The target is an MPN domain-containing protein from Nitrospirota.

Target sequence: MLNIKRSDFEVILAHCRSGLPNEACGMLGGRNGSVEKVYPMRNAKPGPDYYEMDAEEQFRVMKDIRESGFELIGLFHSHPTGQAYPSSVDIAQAYWPGTELPNYPDAVYMIVSLMDRARPVARGFSIEEGRVQEVKLSVI

Starting minibinder sequence: MTLAEEAFELYEEALKLYDEAKALPNRIADKLSEEDFKRIEEMYDKMDLLMFKVIESRYNPEKAIENLKELIEVEKELLAAMRAA

A model of the two together, with the target as the first chain:
């Protein structure tokens, strides 16, 4: 389960909307499944169906997460025109190519669908061991 | 061996060394001089940045191999420095 304060969830939504018509992305720092800090990040390869996080920005974010006493507990990205479910590309990119070795172990993938702009949908997933399993999101 | 196979073997080695570096106890931090502590901290930072560069380059085997070799070198230097303390 991934617990998110409503104020943090609104930050995620605002960032995802600001990226339109391109995908937006970021990282979630926290502890024991509770999001403590949202890190909106730049999409280094802007597009409506793709995102990429810059390695130096990821490093700076991860350093801040650790210095704050937290862990990387999630990643988020938006689907401007798709459902809140990982695409085949998202699933493949969760692993080292040709393997099931996760690039971000234990992280929850939060996907925000903006296909209905008035009614964003957010869902969380674990992507590991060749499986996609839904993780409950709790906005508190 | 293909470049992709070489990259994967290096990736496995890099992951093992990464886990070893992260598993070492922080108790040695209290035994280090200020200079040695800063040097080790900088090596951890470099290790983490290189890990993200490895992930970033994963679909370019030549670049991934370059990044992985640098990462492994830093990981080995870090482990040697921590074990000598």
């Amino acid at each position: 389960m991934l617990n998110i304060k409503r104020s943090d969830f609104e930050v995620i939504l605002a960032h995802c909307r600001s990226g339109l018509p391109n995908e937006a992305c970021g990282m979630l720092g926290g502890r024991n499944g509770s999001v403590e800090k949202v890190y909106p990040m730049r999409n280094a390869k802007p597009g409506p169906d793709y995102y990429e996080m810059d390695a130096e920005e990821q490093f700076r974010v991860m350093k801040d997460i650790r210095e704050s006493g937290f862990e990387l507990i999630g990643l988020f990205h938006s689907h401007p025109t798709g459902q809140a479910y990982p695409s085949s590309v998202d699933i493949a990119q969760a692993y080292w190519p040709g393997t099931e070795l996760p690039n971000y172990p234990d992280a929850v993938y939060m996907i925000v669908s903006l296909m209905d702009r008035a009614r964003p949908v957010a869902r969380g997933f674990s992507i590991e061991e060749g499986r996609v399993q839904e993780v409950k999101l709790s906005v508190i | 061996m293909t470049l992709a196979e070489e990259a994967f073997e290096l990736y496995e080695e890099a992951l093992k060394l990464y886990d070893e570096a992260k598993a070492l106890p922080n108790r040695i931090a209290d035994k280090l001089s200020e200079e040695d502590f800063k040097r080790i901290e900088e090596m951890y930072d470099k290790m983490d940045l290189l890990m993200f560069k490895v992930i970033e380059s994963r679909y370019n085997p030549e670049k991934a191999i370059e990044n992985l070799k640098e990462l492994i070198e830093v990981e080995k230097e870090l482990l040697a420095a921590m074990r000598a303390a």

All structures and effects described here come from computational prediction, and none has been confirmed by experiment.

What does D48E do to the starting binder? Asp48, on the binder's second helix, rests against target Phe59 and forms a salt bridge with target Arg66.

Result: The predicted effect is positive. Glu48 keeps the same partners, while binder Lys22 no longer sits close to target Arg66, so relief of charge repulsion may contribute. This mutant becomes the working design, the base and point of comparison for each new mutant until one improves on it.

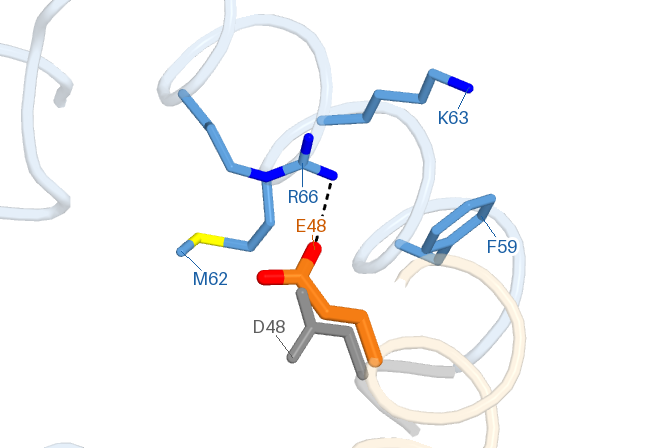
D48E with target Phe59, Met62, Lys63 and Arg66, showing the old side chain in gray, the new one in orange and target residues in blue. Only one of the repeated predictions is pictured each time, with dashes for its possible hydrogen bonds; some don't hold up in repeat predictions, and the text doesn't count them.

What happens when E56K reverses a charge on the same helix? Binder Glu56 lies against target Ala55 and hydrogen bonds to its backbone, close to the target's acidic Glu52 and Asp54.

Result: The mutation is predicted to destabilize the complex severely. No reliable pose emerges, so the lysine's contacts are unknown. A positive charge looks well suited to these acidic neighbors, but the glutamate's backbone hydrogen bond may matter more.

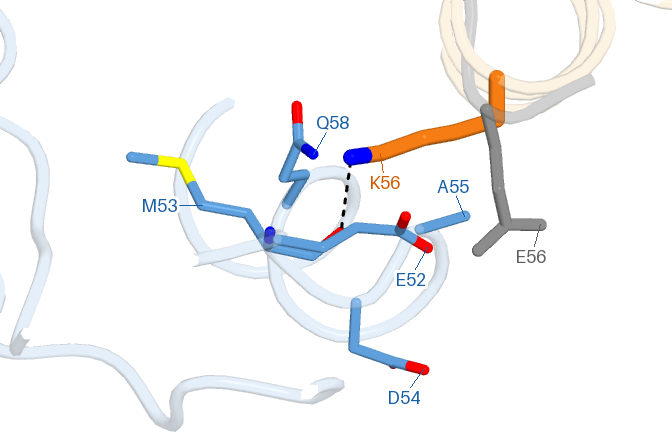
E56K beside target Glu52, Asp54 and Ala55.

How does K53R fare? Binder Lys53, also on the second helix, only grazes target Ala55.

Result: The predicted effect is neutral, and the working design keeps its lysine. Arg53 forms a salt bridge with target Glu56, but such pairs often add little where water competes for the charges, which may be the case here.

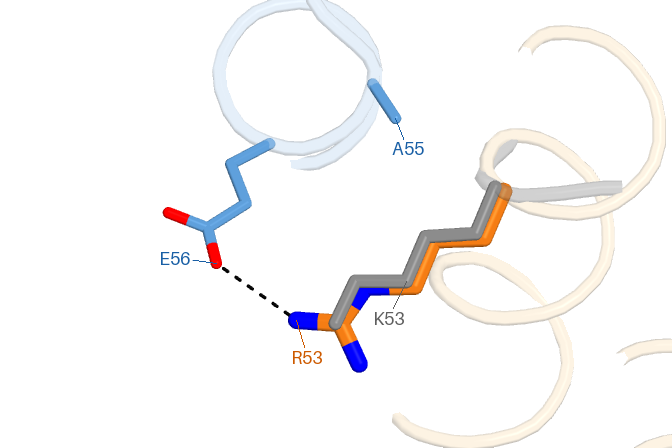
K53R near target Ala55 and Glu56.

What about R58E, in the loop after the second helix? Binder Arg58 lies against target Trp96 and Pro97.

Result: This mutant is expected to be a much weaker binder, and it cannot be placed on the target with confidence. Glutamate is shorter and oppositely charged, so poorer packing, unfavorable electrostatics or both could be responsible.

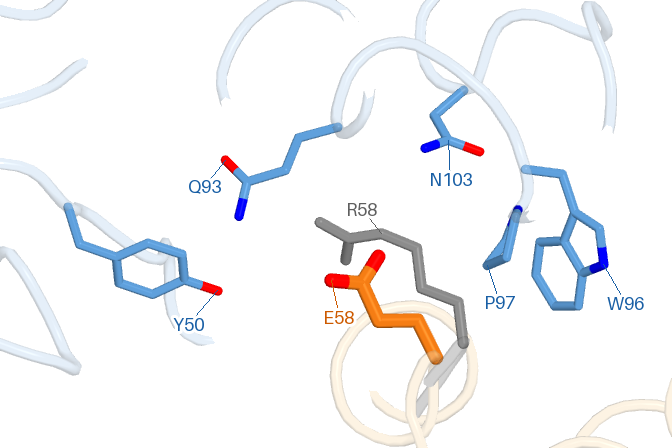
R58E overlaid on the working design's pose, with target Gln93, Trp96 and Pro97.

What comes of F52M, which exchanges an aromatic ring for a flexible hydrophobic chain? Binder Phe52, on the second helix, nestles among Ala55, Gln58, Phe59 and Met62 of a target helix.

Result: The predicted effect is strongly negative, with no dependable pose to inspect. Hydrophobic character alone seems insufficient, and the patch probably prefers the broad, rigid face of a ring.

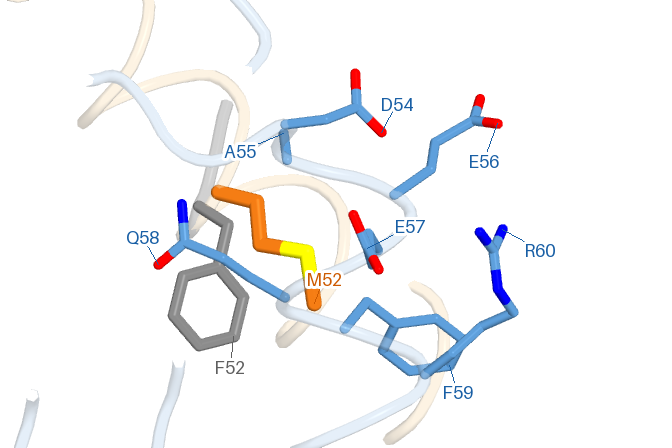
F52M overlaid on the working design's pose, with target Ala55, Gln58 and Phe59.

And what of F52S? It puts a small polar side chain in place of the same binder ring, which spans the target helix from Ala55 to Met62.

Result: Serine is predicted to destabilize the complex greatly, so Phe52 stays. Ser52 reaches only target Ala55, giving up Gln58, Phe59 and Met62. Together with the methionine mutant, this suggests that both size and shape count here.

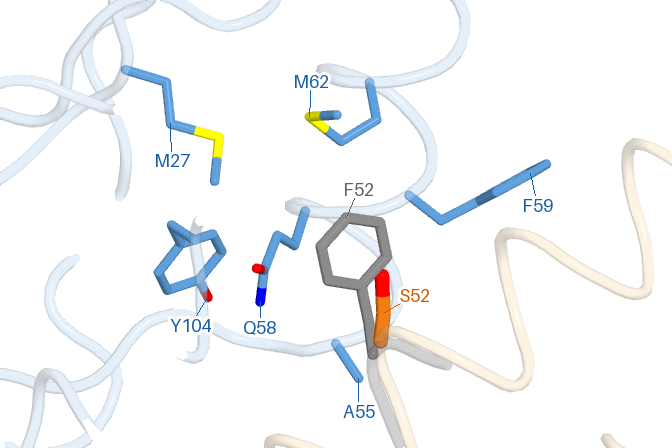
F52S among target Ala55, Gln58, Phe59, Met62 and Tyr104.

How does the complex respond to I55T? Binder Ile55, near the end of the second helix, leans on Asn103 in a target loop.

Result: A much weaker binder is expected, and the mutation is dropped. Thr55 still touches Asn103, but binder Glu48 loses its salt bridge to target Arg66. The smaller, more polar side chain may seat the helix less well, though the contacts do not fully explain so large an effect.

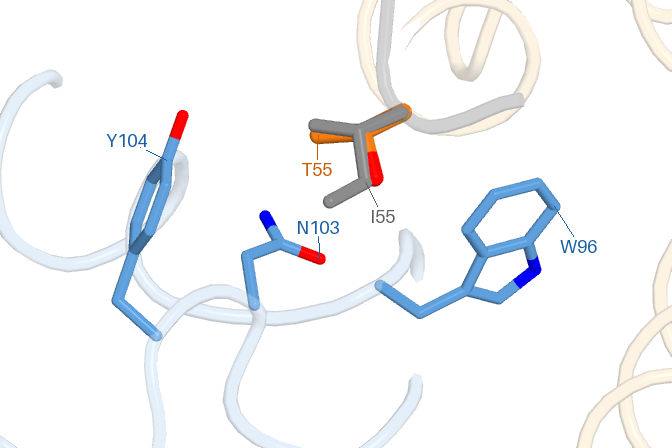
I55T with target Trp96, Asn103 and Tyr104.

What follows from shortening its neighbor with V54A? Binder Val54 sits against the ring of target Trp96.

Result: The mutation is predicted to stabilize the complex and joins the working design. Ala54 hardly reaches Trp96, but binder Tyr11 gains a hydrogen bond to the backbone of target Pro102, and binder Glu12 now meets target Leu101. Removing bulk may let this target loop settle closer to the binder's first helix.

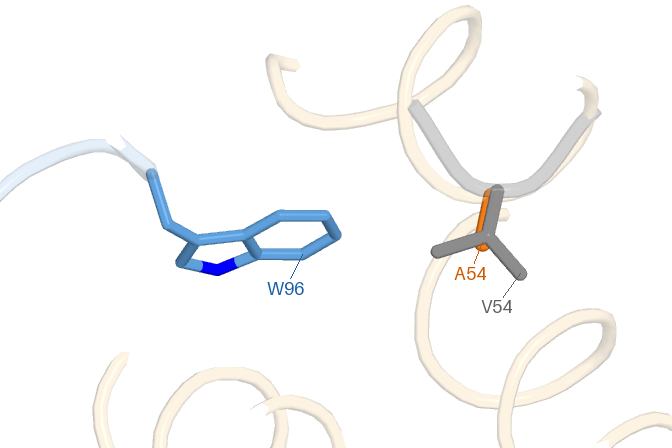
V54A next to target Trp96.

What does removing a hydroxyl with Y11F do? Binder Tyr11, on the first helix, contacts target Trp96 and Leu101 as well as hydrogen bonding to the Pro102 backbone.

Result: The predicted effect is negative and large, so tyrosine is retained. Phe11 still contacts Trp96 and Leu101, but cannot make the hydrogen bond. That points to the bond as an important anchor on this loop.

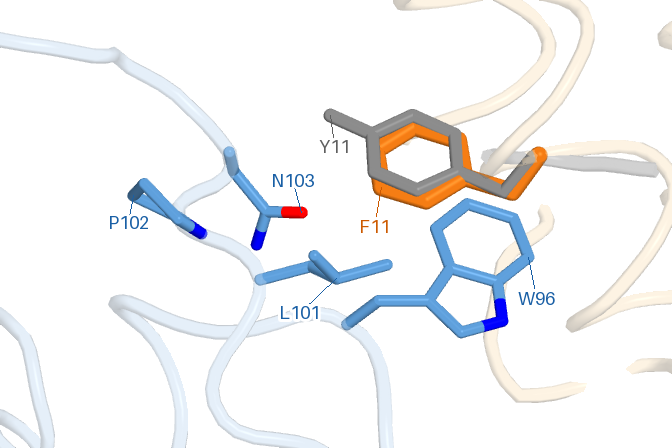
Y11F with target Trp96, Leu101, Pro102 and Asn103.

How about F8A, a turn earlier on the first helix? The ring of binder Phe8 rests on target Thr99 and Leu101.

Result: This mutant is expected to be a stronger binder, and F8A is carried forward. Ala8 only brushes target Trp96, Thr99 and Leu101, while binder Arg58 gains a salt bridge with target Glu52. As at position 54, a side chain that touched the loop may also have been hindering a better overall fit.

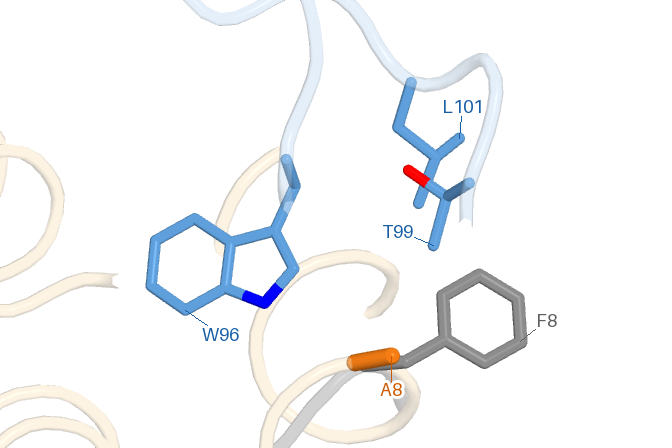
F8A facing target Trp96, Thr99 and Leu101.

What do D19L and P25F do together? Binder Asp19 and Pro25 lie toward the far end of the first helix, and neither touches the target consistently.

Result: The pair is predicted to stabilize the complex, and both mutations enter the working design. Leu19 meets target Pro105, Phe25 lies against target Arg66, and binder Glu41 gains salt bridges with target Lys63 and Arg66. The new hydrophobic side chains plausibly widen the interface, but neither is tested alone, so the credit cannot be divided.

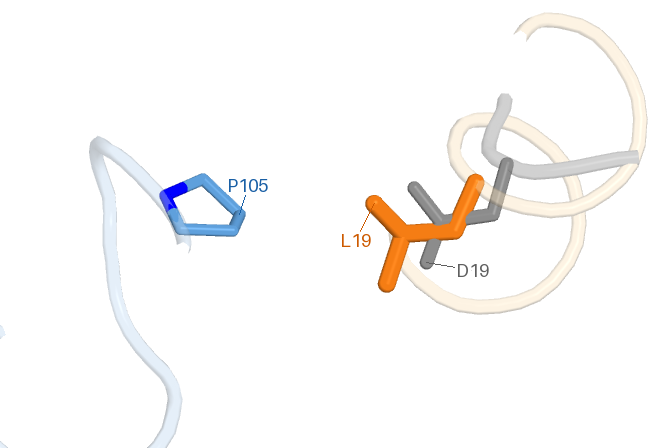
D19L beside target Pro105.

What is the effect of Y59F? Tyr59, in the binder's loop between the second and third helices, touches target Pro97.

Result: Predicted binding is essentially unchanged, and the mutation is not kept. The new phenylalanine holds the same contact with Pro97, suggesting that this hydroxyl, unlike that of binder Tyr11, contributes little.

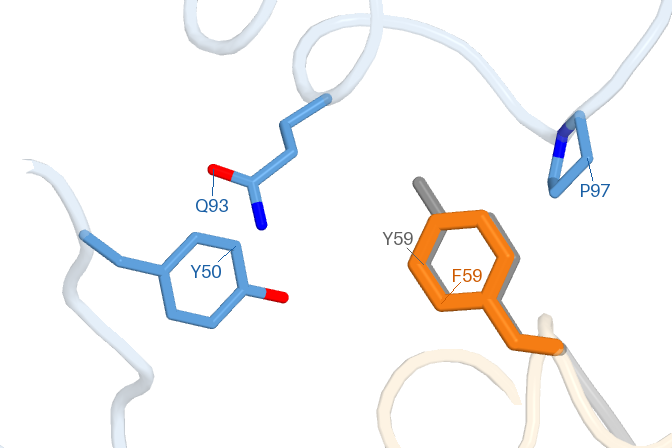
Y59F with target Tyr50, Gln93 and Pro97.

How does E48M fare when paired with L71A? Binder Glu48 contacts target Phe59 and pairs with target Arg66, while binder Leu71, on the third helix, has no lasting target contact.

Result: The predicted effect is neutral, leaving the working design as it is. Met48 trades the salt bridge for packing against target Phe59 and Met62, Ala71 stays out of the interface, and binder Ala54 now rests on target Trp96. Added hydrophobic contact may offset the lost charge pair, although the two mutations could also mask each other.

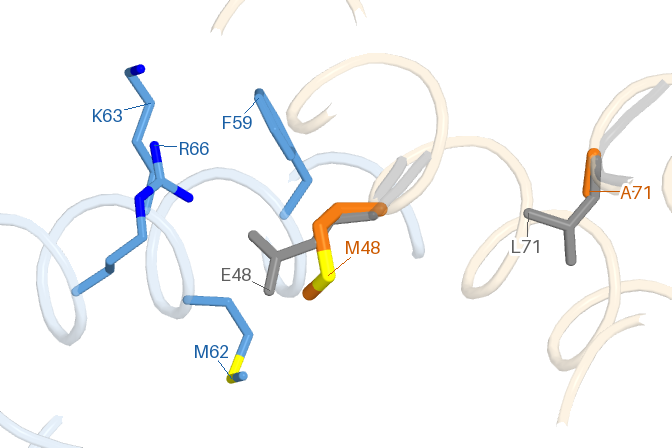
E48M and L71A, with target Phe59, Met62, Lys63 and Arg66.

What if Y59T replaces the loop's aromatic ring altogether? Binder Tyr59 again starts out against target Pro97.

Result: The mutant is expected to bind about as well as the working design, which keeps Tyr59. Thr59 makes no consistent contact with the target, so this position's packing on Pro97 appears dispensable.

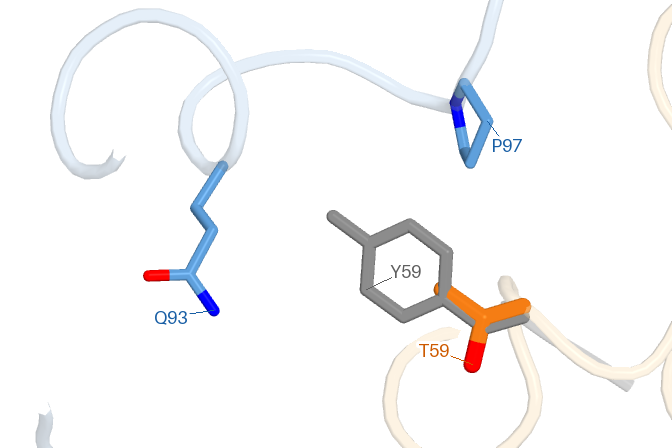
Y59T near target Gln93 and Pro97.

What does E48L do on its own? It removes the charge from binder Glu48, the partner of target Phe59 and Arg66.

Result: The predicted stability of the complex hardly moves, and Glu48 stays. Leu48 keeps the Phe59 contact without the salt bridge. That bridge seems optional in this design, perhaps because binder Glu41 also pairs with Arg66.

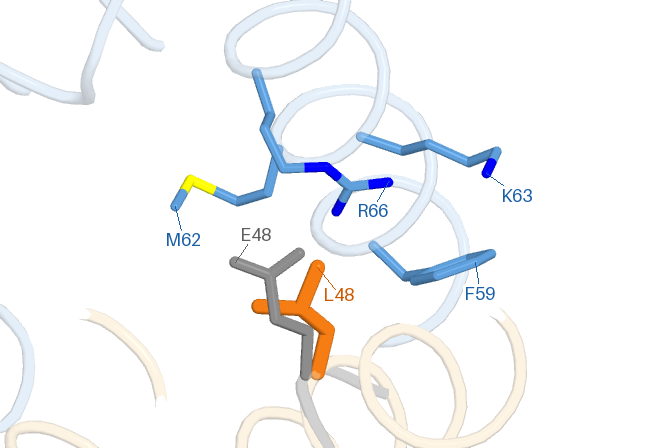
E48L with target Phe59, Met62, Lys63 and Arg66.

What happens when Y59F is combined with A80E? Binder Tyr59 touches target Pro97, whereas Ala80, on the binder's third helix, has no regular partner on the target.

Result: The predicted effect is neutral, and neither mutation is adopted. The phenylalanine still meets Pro97 and Glu80 does not engage the target, so the interface probably changes very little.

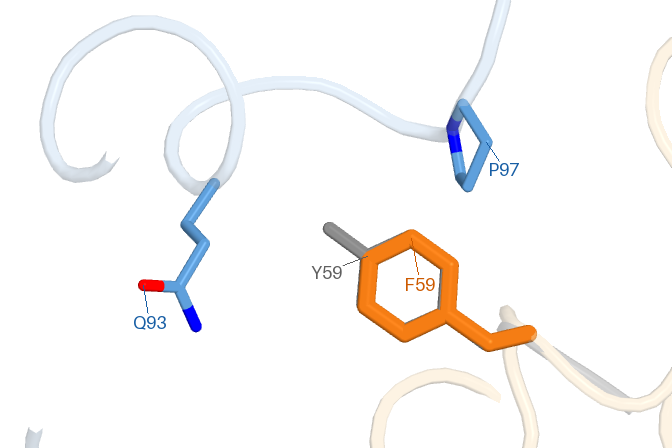
Y59F beside target Gln93 and Pro97.

How does Y11R play out? It puts a long, charged side chain in place of binder Tyr11, which lies against target Trp96 and Leu101 and hydrogen bonds to the Pro102 backbone.

Result: Binding is predicted to stay about the same, and the working design keeps tyrosine. Arg11 reproduces both the packing and the hydrogen bond. Set beside Y11F, this suggests that the position needs reach and a hydrogen bond donor more than an aromatic ring.

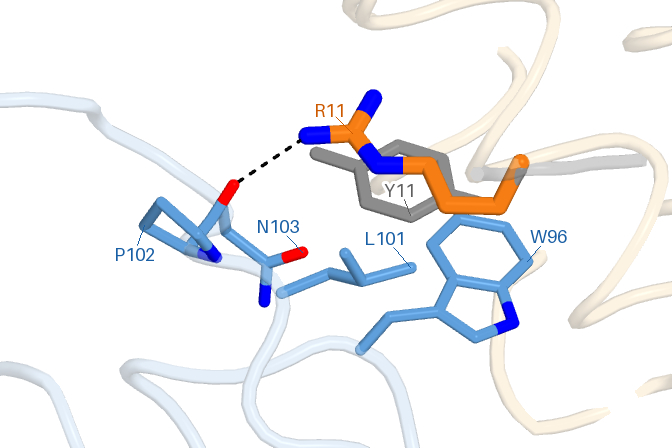
Y11R with target Trp96, Leu101, Pro102 and Asn103.

What comes of making L19K and I55L at once? Binder Leu19 rests on target Pro105, and binder Ile55 on target Asn103.

Result: The pair has no clear predicted effect and is not carried forward. Lys19 still contacts Pro105, presumably through its hydrocarbon stem. Leu55 touches target Trp96 as well as Asn103, while binder Phe52 loses a contact with target Tyr104. Unless the mutations offset each other, position 55 seems to accept another bulky hydrophobic residue more readily than threonine.

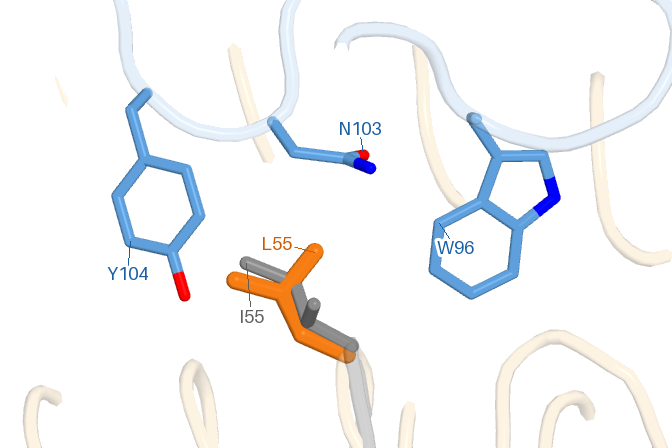
I55L among target Trp96, Asn103 and Tyr104.

What does A64F do on the third helix? The methyl group of binder Ala64 sits against target Trp96.

Result: The mutation is predicted to destabilize the complex sharply and is set aside. The binder shifts, leaving Phe64 without a stable target contact. Binder Tyr11 abandons target Trp96, Leu101 and Pro102 to pack against Pro97 and hydrogen bond to its backbone, and binder Leu15 moves onto Trp96. There is probably no room for a ring at position 64 in the original arrangement.

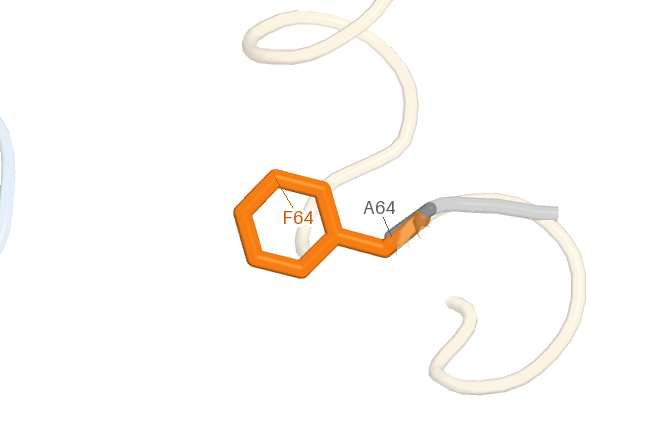
A64F, with the working design overlaid on the mutant's pose.

The best design in the series carries F8A, D19L, P25F, D48E and V54A. It is expected to be a much stronger binder than the start, and its interface is predicted with confidence.

Final sequence: MTLAEEAAELYEEALKLYLEAKALFNRIADKLSEEDFKRIEEMYDKMELLMFKAIESRYNPEKAIENLKELIEVEKELLAAMRAA

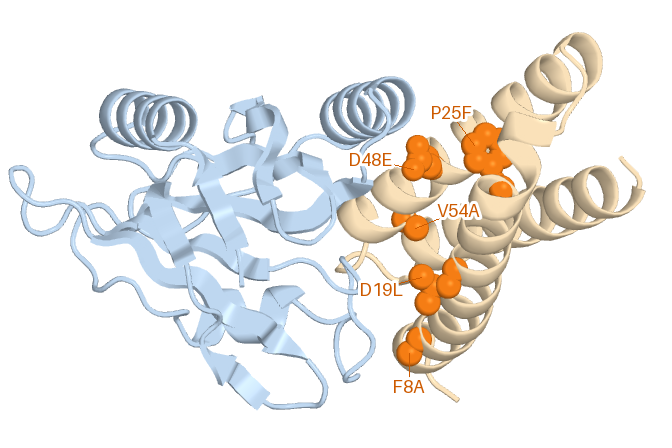
The whole final complex, with the target in pale blue, the binder in pale orange and the side chains that differ from the start as orange spheres.

Against the target helix bearing Phe59 and Met62, the predictions favor phenylalanine at binder position 52, flanked by Leu49 and by a side chain at 48 that reaches Phe59, whether glutamate, leucine or methionine. Acidic binder residues at 41 and 45 complement target Lys63 and Arg66, and binder Glu56 holds the backbone of target Ala55.

Along the target loop from Trp96 to Pro105, they favor a long hydrogen bond donor at binder position 11, a bulky aliphatic residue at 55 and arginine at 58, with small side chains at 8, 54 and 64 that appear to give the loop room. Leu19 and Phe25, favored as a pair, extend the binder's reach to target Pro105 and Arg66, while binder position 59 is permissive.

The changes to avoid, by these predictions, are removing the ring at binder position 52, losing the donor at 11, putting a small polar residue at 55, reversing the charge at 56 or 58, and crowding target Trp96 with a large side chain at 64.